# Side chains at the interface of a minibinder and an archaeal HEPN protein

Our target is a HEPN domain-containing protein from Archaea. Its site is mostly helical and mixes charged side chains with tyrosines and a methionine.

The target sequence: MKYRFEQCLQRGKIVRIPVDHELVAKELREAEQDLAAAEHSLTEANIKWAIIQGYYAQFHALRALVFSGGYREKSHSCLRYAVEALYVDEGLLPASVLEDFNFAMRTREGADYGCVYSDADARDVVASAGVVVDQIGRLLD

Our starting minibinder, 94 residues long: MTEERKKRASEIFAKIDKTADEWIEKGFPNAEEEAQHQEEAADIYVDGVMSREEAVKLLKFVKESIDSPEAKEYAEKLLQLHLELMSVEPRAER

Predicted starting complex, target first:
Amino acid sequence: MKYRFEQCLQRGKIVRIPVDHELVAKELREAEQDLAAAEHSLTEANIKWAIIQGYYAQFHALRALVFSGGYREKSHSCLRYAVEALYVDEGLLPASVLEDFNFAMRTREGADYGCVYSDADARDVVASAGVVVDQIGRLLD
Amino acid sequence: MTEERKKRASEIFAKIDKTADEWIEKGFPNAEEEAQHQEEAADIYVDGVMSREEAVKLLKFVKESIDSPEAKEYAEKLLQLHLELMSVEPRAER
């Protein structure tokens, strides 16, 4: 078990919940809606919005995984460690799912605090969101 | 990580959580968002996505955006705790 996931549990930043398939489905629907919005934002050259929406598409897809695993996160960082422990380390999803989310998180933080971000970064975030949402939707189907 | 380093990290996390909870309990605007941004910057560094220099710069920027002297003291304490945590946890190469 990963040290960081254990820390999240000890800190109360990840808690056990009963699996609720309606909540899982709701998060997947949120992910698909954010993905569509991100793709639209790219067509409108709304780069910052595309980054934010592509990030949240991935966030909601990861949250669906964690809810399906019987947990709920209280921080975005601990969401990542729960997905790692429950799915990636178990061979159910490739590590690229988390690598893509980490890039999206970095890109969003850069955009929020006035760091440089590019059209290429936004396109990468949205492209990854499409792949990640599809992979997770298939896994949970 | 060694068990000694795990224990040190746990102690630092407890201080981070206590400091953030106190800041939020004080009712300053955006305390929860600011504490979360500091934690995310440190985590992105640990996961190898952001260099130490970039992470430290982001942490300092978050602190410097705060006007209230009392709120800034909380943000400064969190900054120092995250820097200490970054020295205990090995940076991932992935």

The binder's first helix lies against target Y3, Q7 and R11. Its second crosses target R4, H76, R80, Y81 and M105, and its third meets target R106, E109 and Y113.

Every structure and outcome here is computed, and nothing rests on a binding measurement. We compare each design with the parent, meaning the best design so far.

## E39D and E89R

We begin with E39D and E89R, and the design comes out behind in the prediction. In the parent, binder E39 forms a salt bridge with target R11, while the loop residue E89 engages target Y3 and R4. Aspartate has less reach, and arginine might repel R4, but the variant cannot be placed reliably, so this is conjecture.

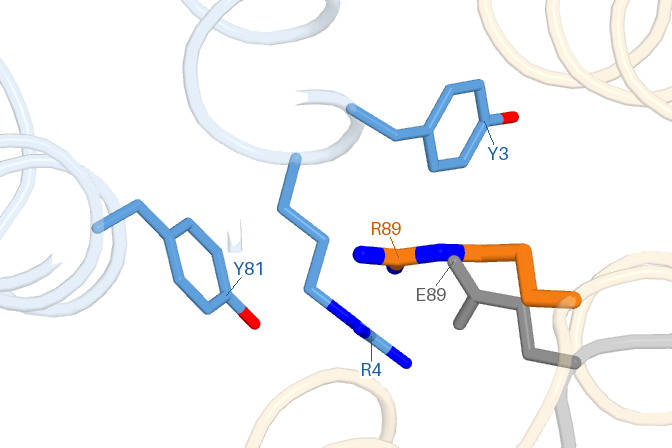
E89R beside target Y3, R4 and Y81, with the old side chain gray, the new one orange and target residues blue. The close-ups each come from a single predicted structure, whose polar contacts are dashed; the text goes by what most predictions agree on, which may be fewer bonds.

## I44L

For I44L, the predicted effect is strongly positive. Isoleucine in helix 2 rests against target M105 and R106, whereas leucine here meets only M105, and binder E89 stops leaning on target Y3. The contacts alone do not explain the gain. Leucine branches farther from the backbone, which may suit both the helix and this surface. This design becomes the parent.

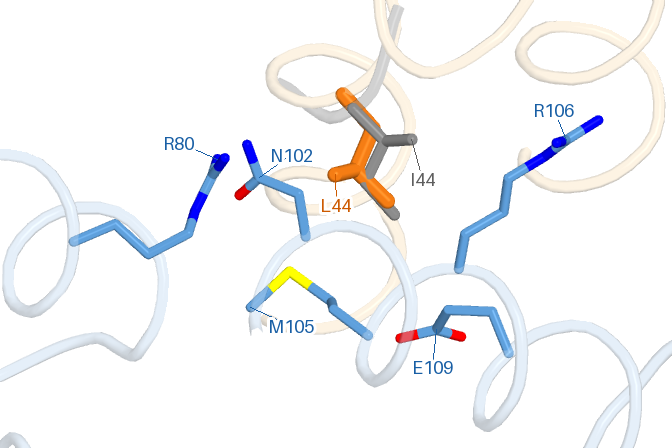
I44L with target M105, R106 and their neighbors.

## F13Y and D17S

In helix 1, F13Y with D17S is disfavored by the calculation. Tyrosine keeps the ring's contacts with target Q7 and R11, but serine gives up the salt bridge to R11 and finds no lasting partner. Binder E40 also slips off target M105. The missing charge pair is a plausible cause, though the mutations are not separated.

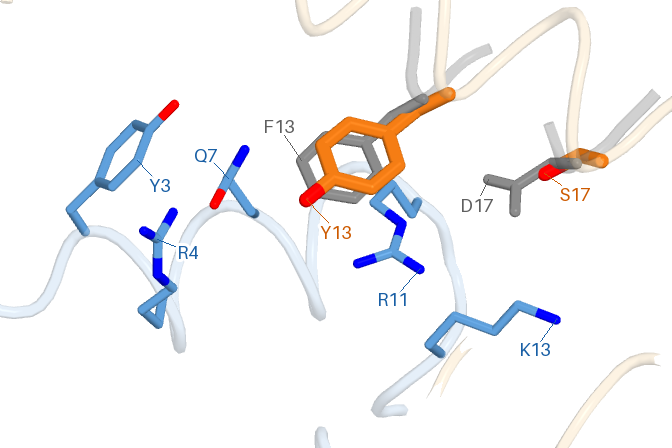
F13Y and D17S near target Q7, R11 and K13.

## D17V and E89S

Combining D17V with E89S is predicted to be strongly deleterious. Valine lies against target R11 and K13 but cannot pair with their charges, and serine drops the links to target Y3 and R4. Binder D47 picks up R4, but binder E39 loses its bridge to R11. That leaves R11 without its acidic partners, which probably costs a good deal.

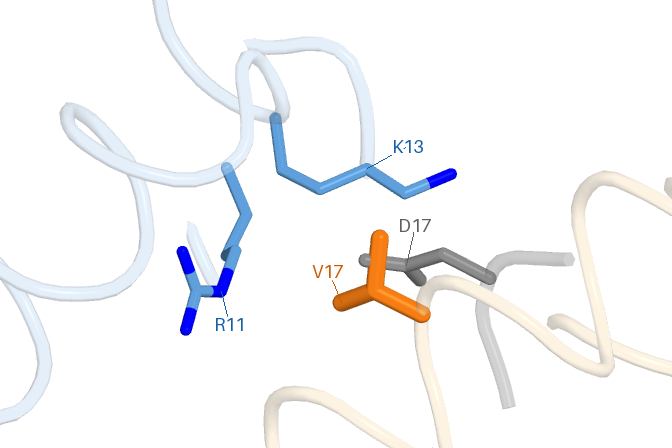
D17V facing target R11 and K13.

## H37R and D47E

With H37R and D47E, both in helix 2, the predicted effect is negative. Histidine hydrogen-bonds to target E109; arginine bridges to target E109 and D112, but also approaches the positive R108. Meanwhile, the longer acid at binder position 47 keeps target Y81 and loses the salt bridge to R80. Either drawback could outweigh the new pairings.

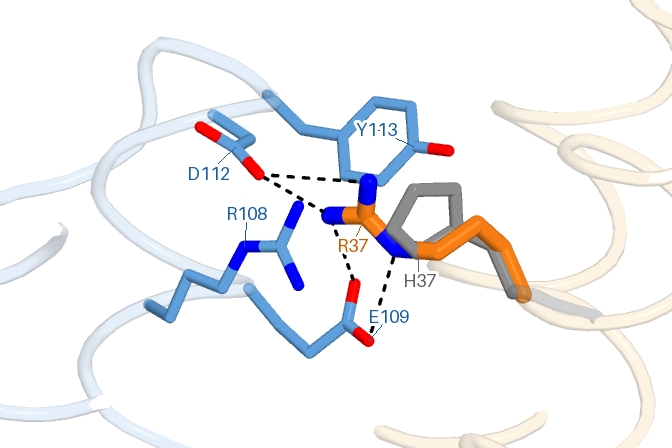
H37R among target R108, E109, D112 and Y113.

## V49S and M50Y

The loop mutations V49S and M50Y come out far behind in the prediction. Serine trades valine's packing against target N102 and R106 for a backbone hydrogen bond to R106, which tyrosine touches much as methionine does. Nearby, binder D47 loses target Y81, whose hydrogen bond passes to binder D43. Perhaps the original loop both covers the target and positions the end of helix 2.

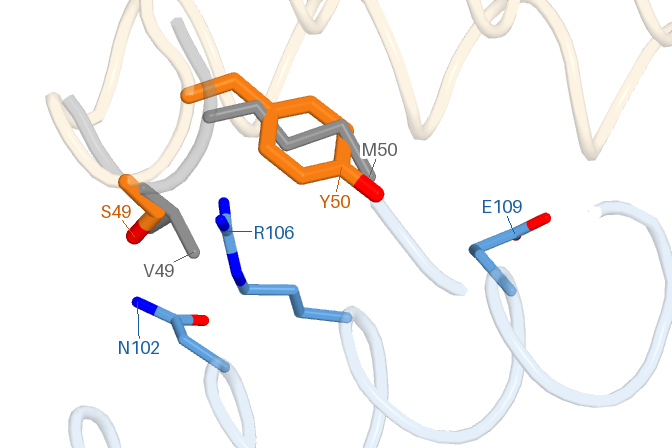
V49S and M50Y beside target N102, R106 and E109.

## E40N and L58I

E40N together with L58I is favored by the calculation. Binder E40 hydrogen-bonds to target H76 but sits near another acid, target E109. Asparagine gives up H76 and bonds to E109 instead, plausibly turning repulsion into attraction. In helix 3, isoleucine keeps target E109 and exchanges Y113 for C115, while binder Q36, H37 and L44 add contacts. We cannot divide the credit, and both mutations enter the parent.

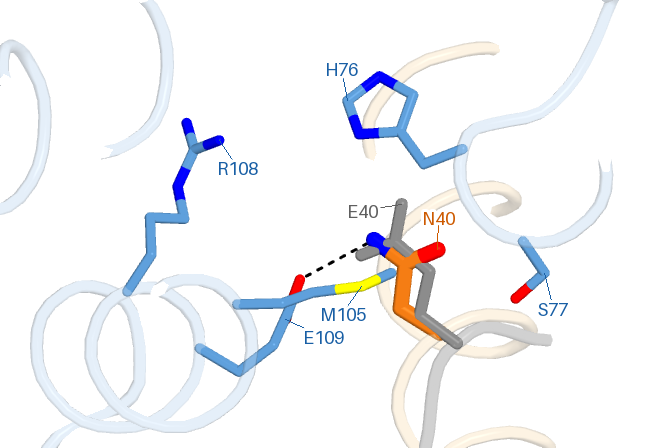
E40N with target H76, M105 and E109.

## D47L and S65E

Next come D47L and S65E, which are predicted to be deleterious. In this parent, binder D47 bridges to target R4 and R80 and hydrogen-bonds to Y81. Leucine still touches R80 and Y81 but offers no polar group, and binder D43 loses R4 too. The new glutamate settles closer against target Y113, apparently too little compensation.

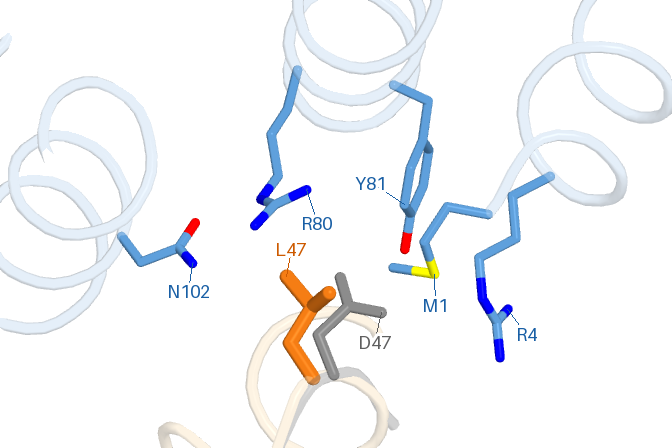
D47L among target R4, R80 and Y81.

## Q36D

On its own, Q36D is predicted to be neutral. Glutamine in helix 2 lies along target S75 and H76 and bonds to the H76 backbone, while aspartate only grazes them. Binder D47 also loses its bridge to target R4. These contacts seem dispensable or offset in some way, and we keep the parent.

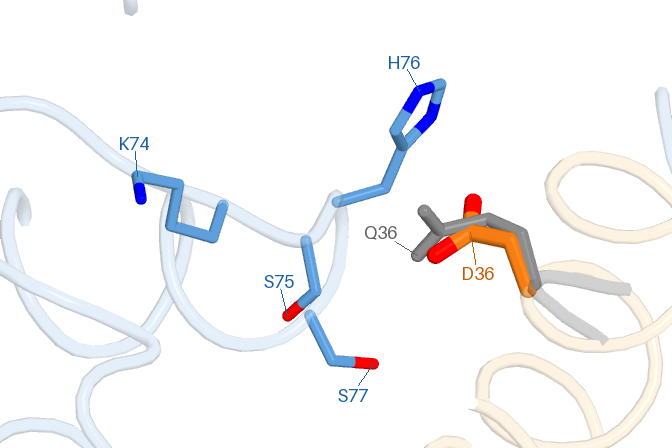
Q36D alongside target K74, S75, H76 and S77.

## V62I

V62I comes out about level in the prediction. Either side chain rests against target Y113 from helix 3, so the extra carbon seems to add little. The parent keeps valine.

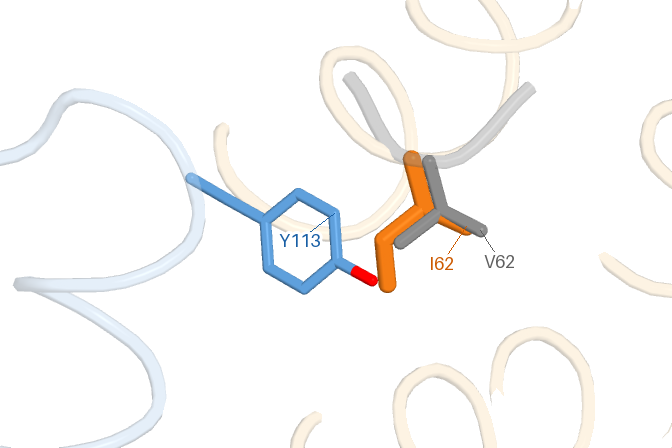
V62I next to target Y113.

## F13L and H37R

When F13L accompanies H37R, the calculation disfavors the design. Leucine retains target R11 but loses the ring's contact with Q7. Arginine again pairs with target E109 and D112 while sitting near R108, and binder D43 loses its bridge to target R4. Both designs with this arginine fall behind, which suggests a poor fit, although neither tests it alone.

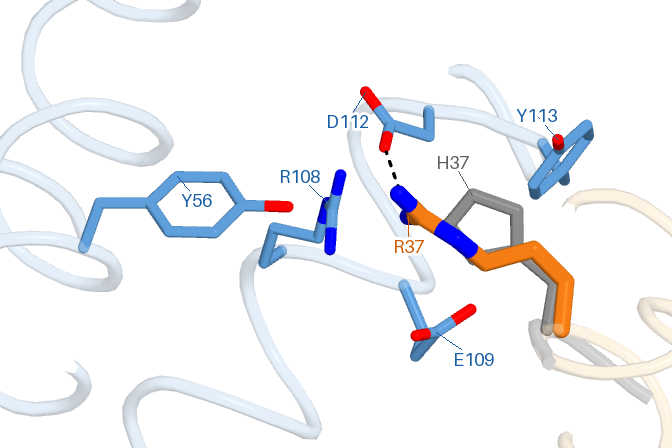
H37R with target R108, E109, D112 and Y113.

## F13W and N40Y

F13W and N40Y enlarge two side chains, and the predicted effect is negative. Tryptophan keeps target Q7 and R11 and adds a hydrogen bond to Q7. Tyrosine bonds to the backbone of target H76 in place of E109, while binder Q36 loses its packing against target S75 and H76. The added bulk may be crowding a neighbor aside.

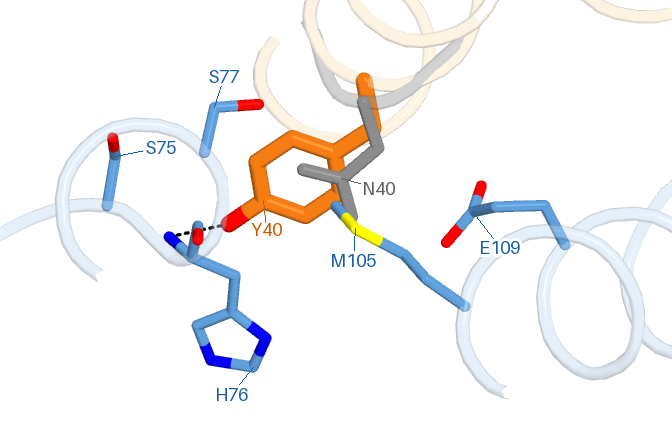
N40Y near target S75, H76, M105 and E109.

## Q36T and H37N

The adjacent mutations Q36T and H37N come out behind in the prediction. Threonine touches target H76 but loses S75 and the backbone hydrogen bond. Asparagine moves histidine's hydrogen bond from target E109 to Y113 and no longer reaches R108. Since shortening binder Q36 to aspartate is tolerated, suspicion leans toward losing the histidine.

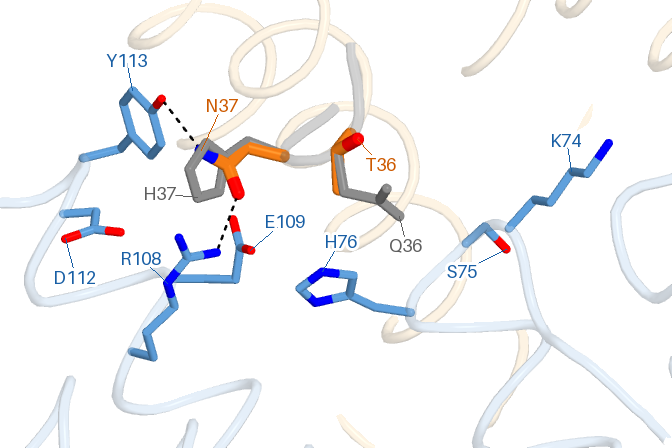
Q36T and H37N with target S75, H76, R108, E109 and Y113.

## D17P and L44I

D17P with L44I is strongly disfavored by the calculation. No trustworthy complex emerges, so we reason from the parent. Proline removes the acid that pairs with target R11 and may distort helix 1, while isoleucine reverses the favorable mutation beside target M105. Both could contribute.

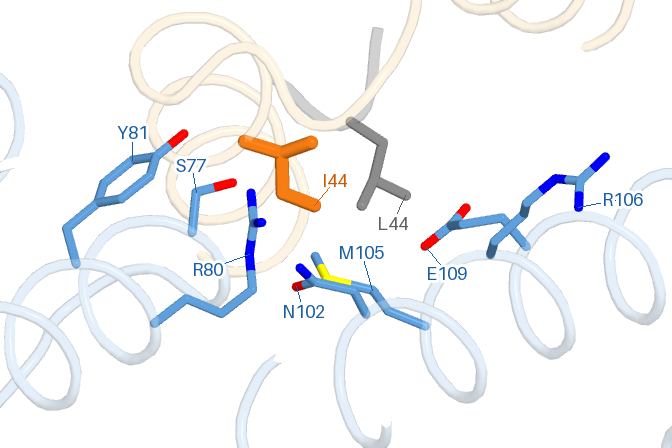
L44I, with the variant superimposed on the parent's pose, near target M105 and R106.

## F61G and E89I

F61G and E89I are together predicted to be beneficial. Phenylalanine in helix 3 covers target Y113 and G114, whereas glycine hardly reaches Y113. Isoleucine gives up glutamate's hydrogen bond to target Y3 and its salt bridge to R4, and only brushes that arginine. These losses do not explain the improvement, and neither mutation is isolated. Both pass into the parent.

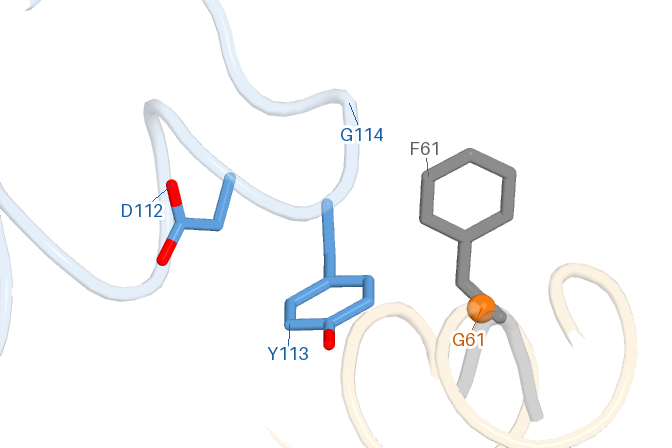
F61G beside target D112, Y113 and G114.

## E39S and D47M

For E39S and D47M, the predicted effect is strongly negative. Serine loses the salt bridge to target R11 and the hydrogen bond to S75. Methionine lies against target R80 and Y81 without any of aspartate's polar links. Binder S10 and D43 also lose their bonds to target Q7 and R4, respectively, suggesting that a wider network loosens.

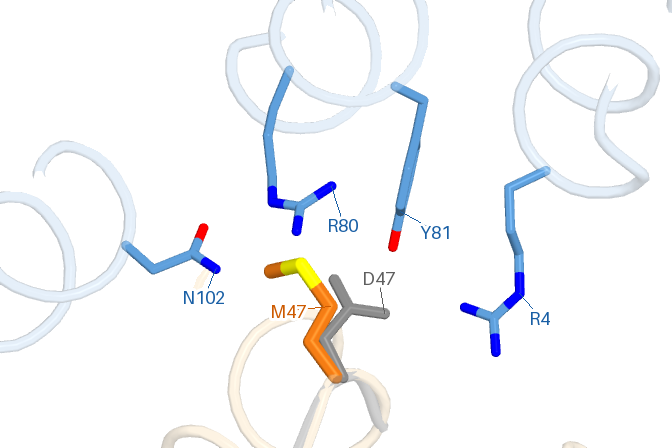
D47M among target R4, R80, Y81 and N102.

## D17L

The single mutation D17L comes out far behind in the prediction. Like valine earlier, leucine touches target R11 and K13 but forms no salt bridge, and binder M1 and K6 come away from target Y3. Here the penalty belongs to one position, and we can infer that hydrophobic contact is a poor substitute for its charge.

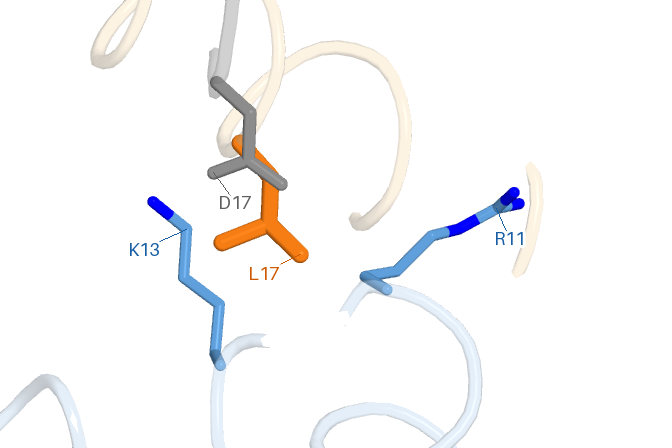
D17L facing target R11 and K13.

## I44L, E40N, L58I, F61G and E89I together

The best design in this series carries I44L, E40N, L58I, F61G and E89I. It comes out far ahead of the start in the prediction, and its interface is modelled with confidence.

Its sequence: MTEERKKRASEIFAKIDKTADEWIEKGFPNAEEEAQHQENAADLYVDGVMSREEAVKILKGVKESIDSPEAKEYAEKLLQLHLELMSVIPRAER

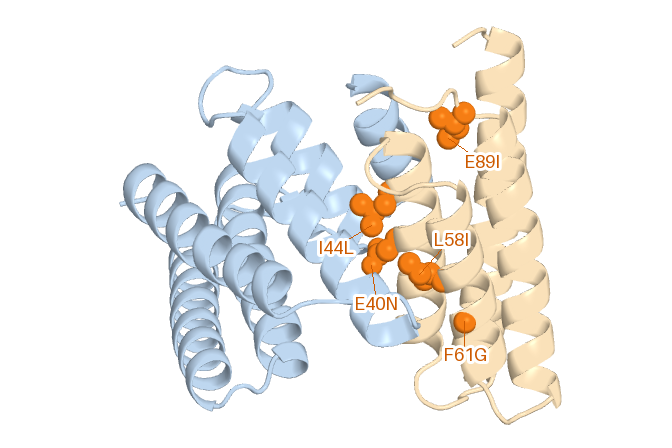
The final complex, with the target pale blue, the binder pale orange and side chains that differ from the start as orange spheres.

So what does this target want? Opposite its arginines, the predictions favor acids: binder D17 and E39 at target R11, and binder D43 and D47 around target R4 and R80. The evidence is cleanest for D17. Every replacement of E39 or D47 also falls behind, even with another acid, though always alongside a second mutation.

Beside target M105, the calculation clearly prefers leucine to isoleucine at binder position 44. Near target E109, it favors designs with a compact, neutral asparagine at binder position 40, isoleucine at 58 and histidine at 37. It also favors keeping binder F13 against target Q7 and R11, and binder V49 and M50 against target R106. Apart from the leucine, these preferences rest on paired mutations.

There is more latitude at binder positions 36 and 62, and the ring at 61 and acid at 89 can go together. The predictions steer us away from hydrophobic replacements for D17 or D47 and, more tentatively, from arginine at binder position 37 or a bulky ring at 40, even when these offer new contacts.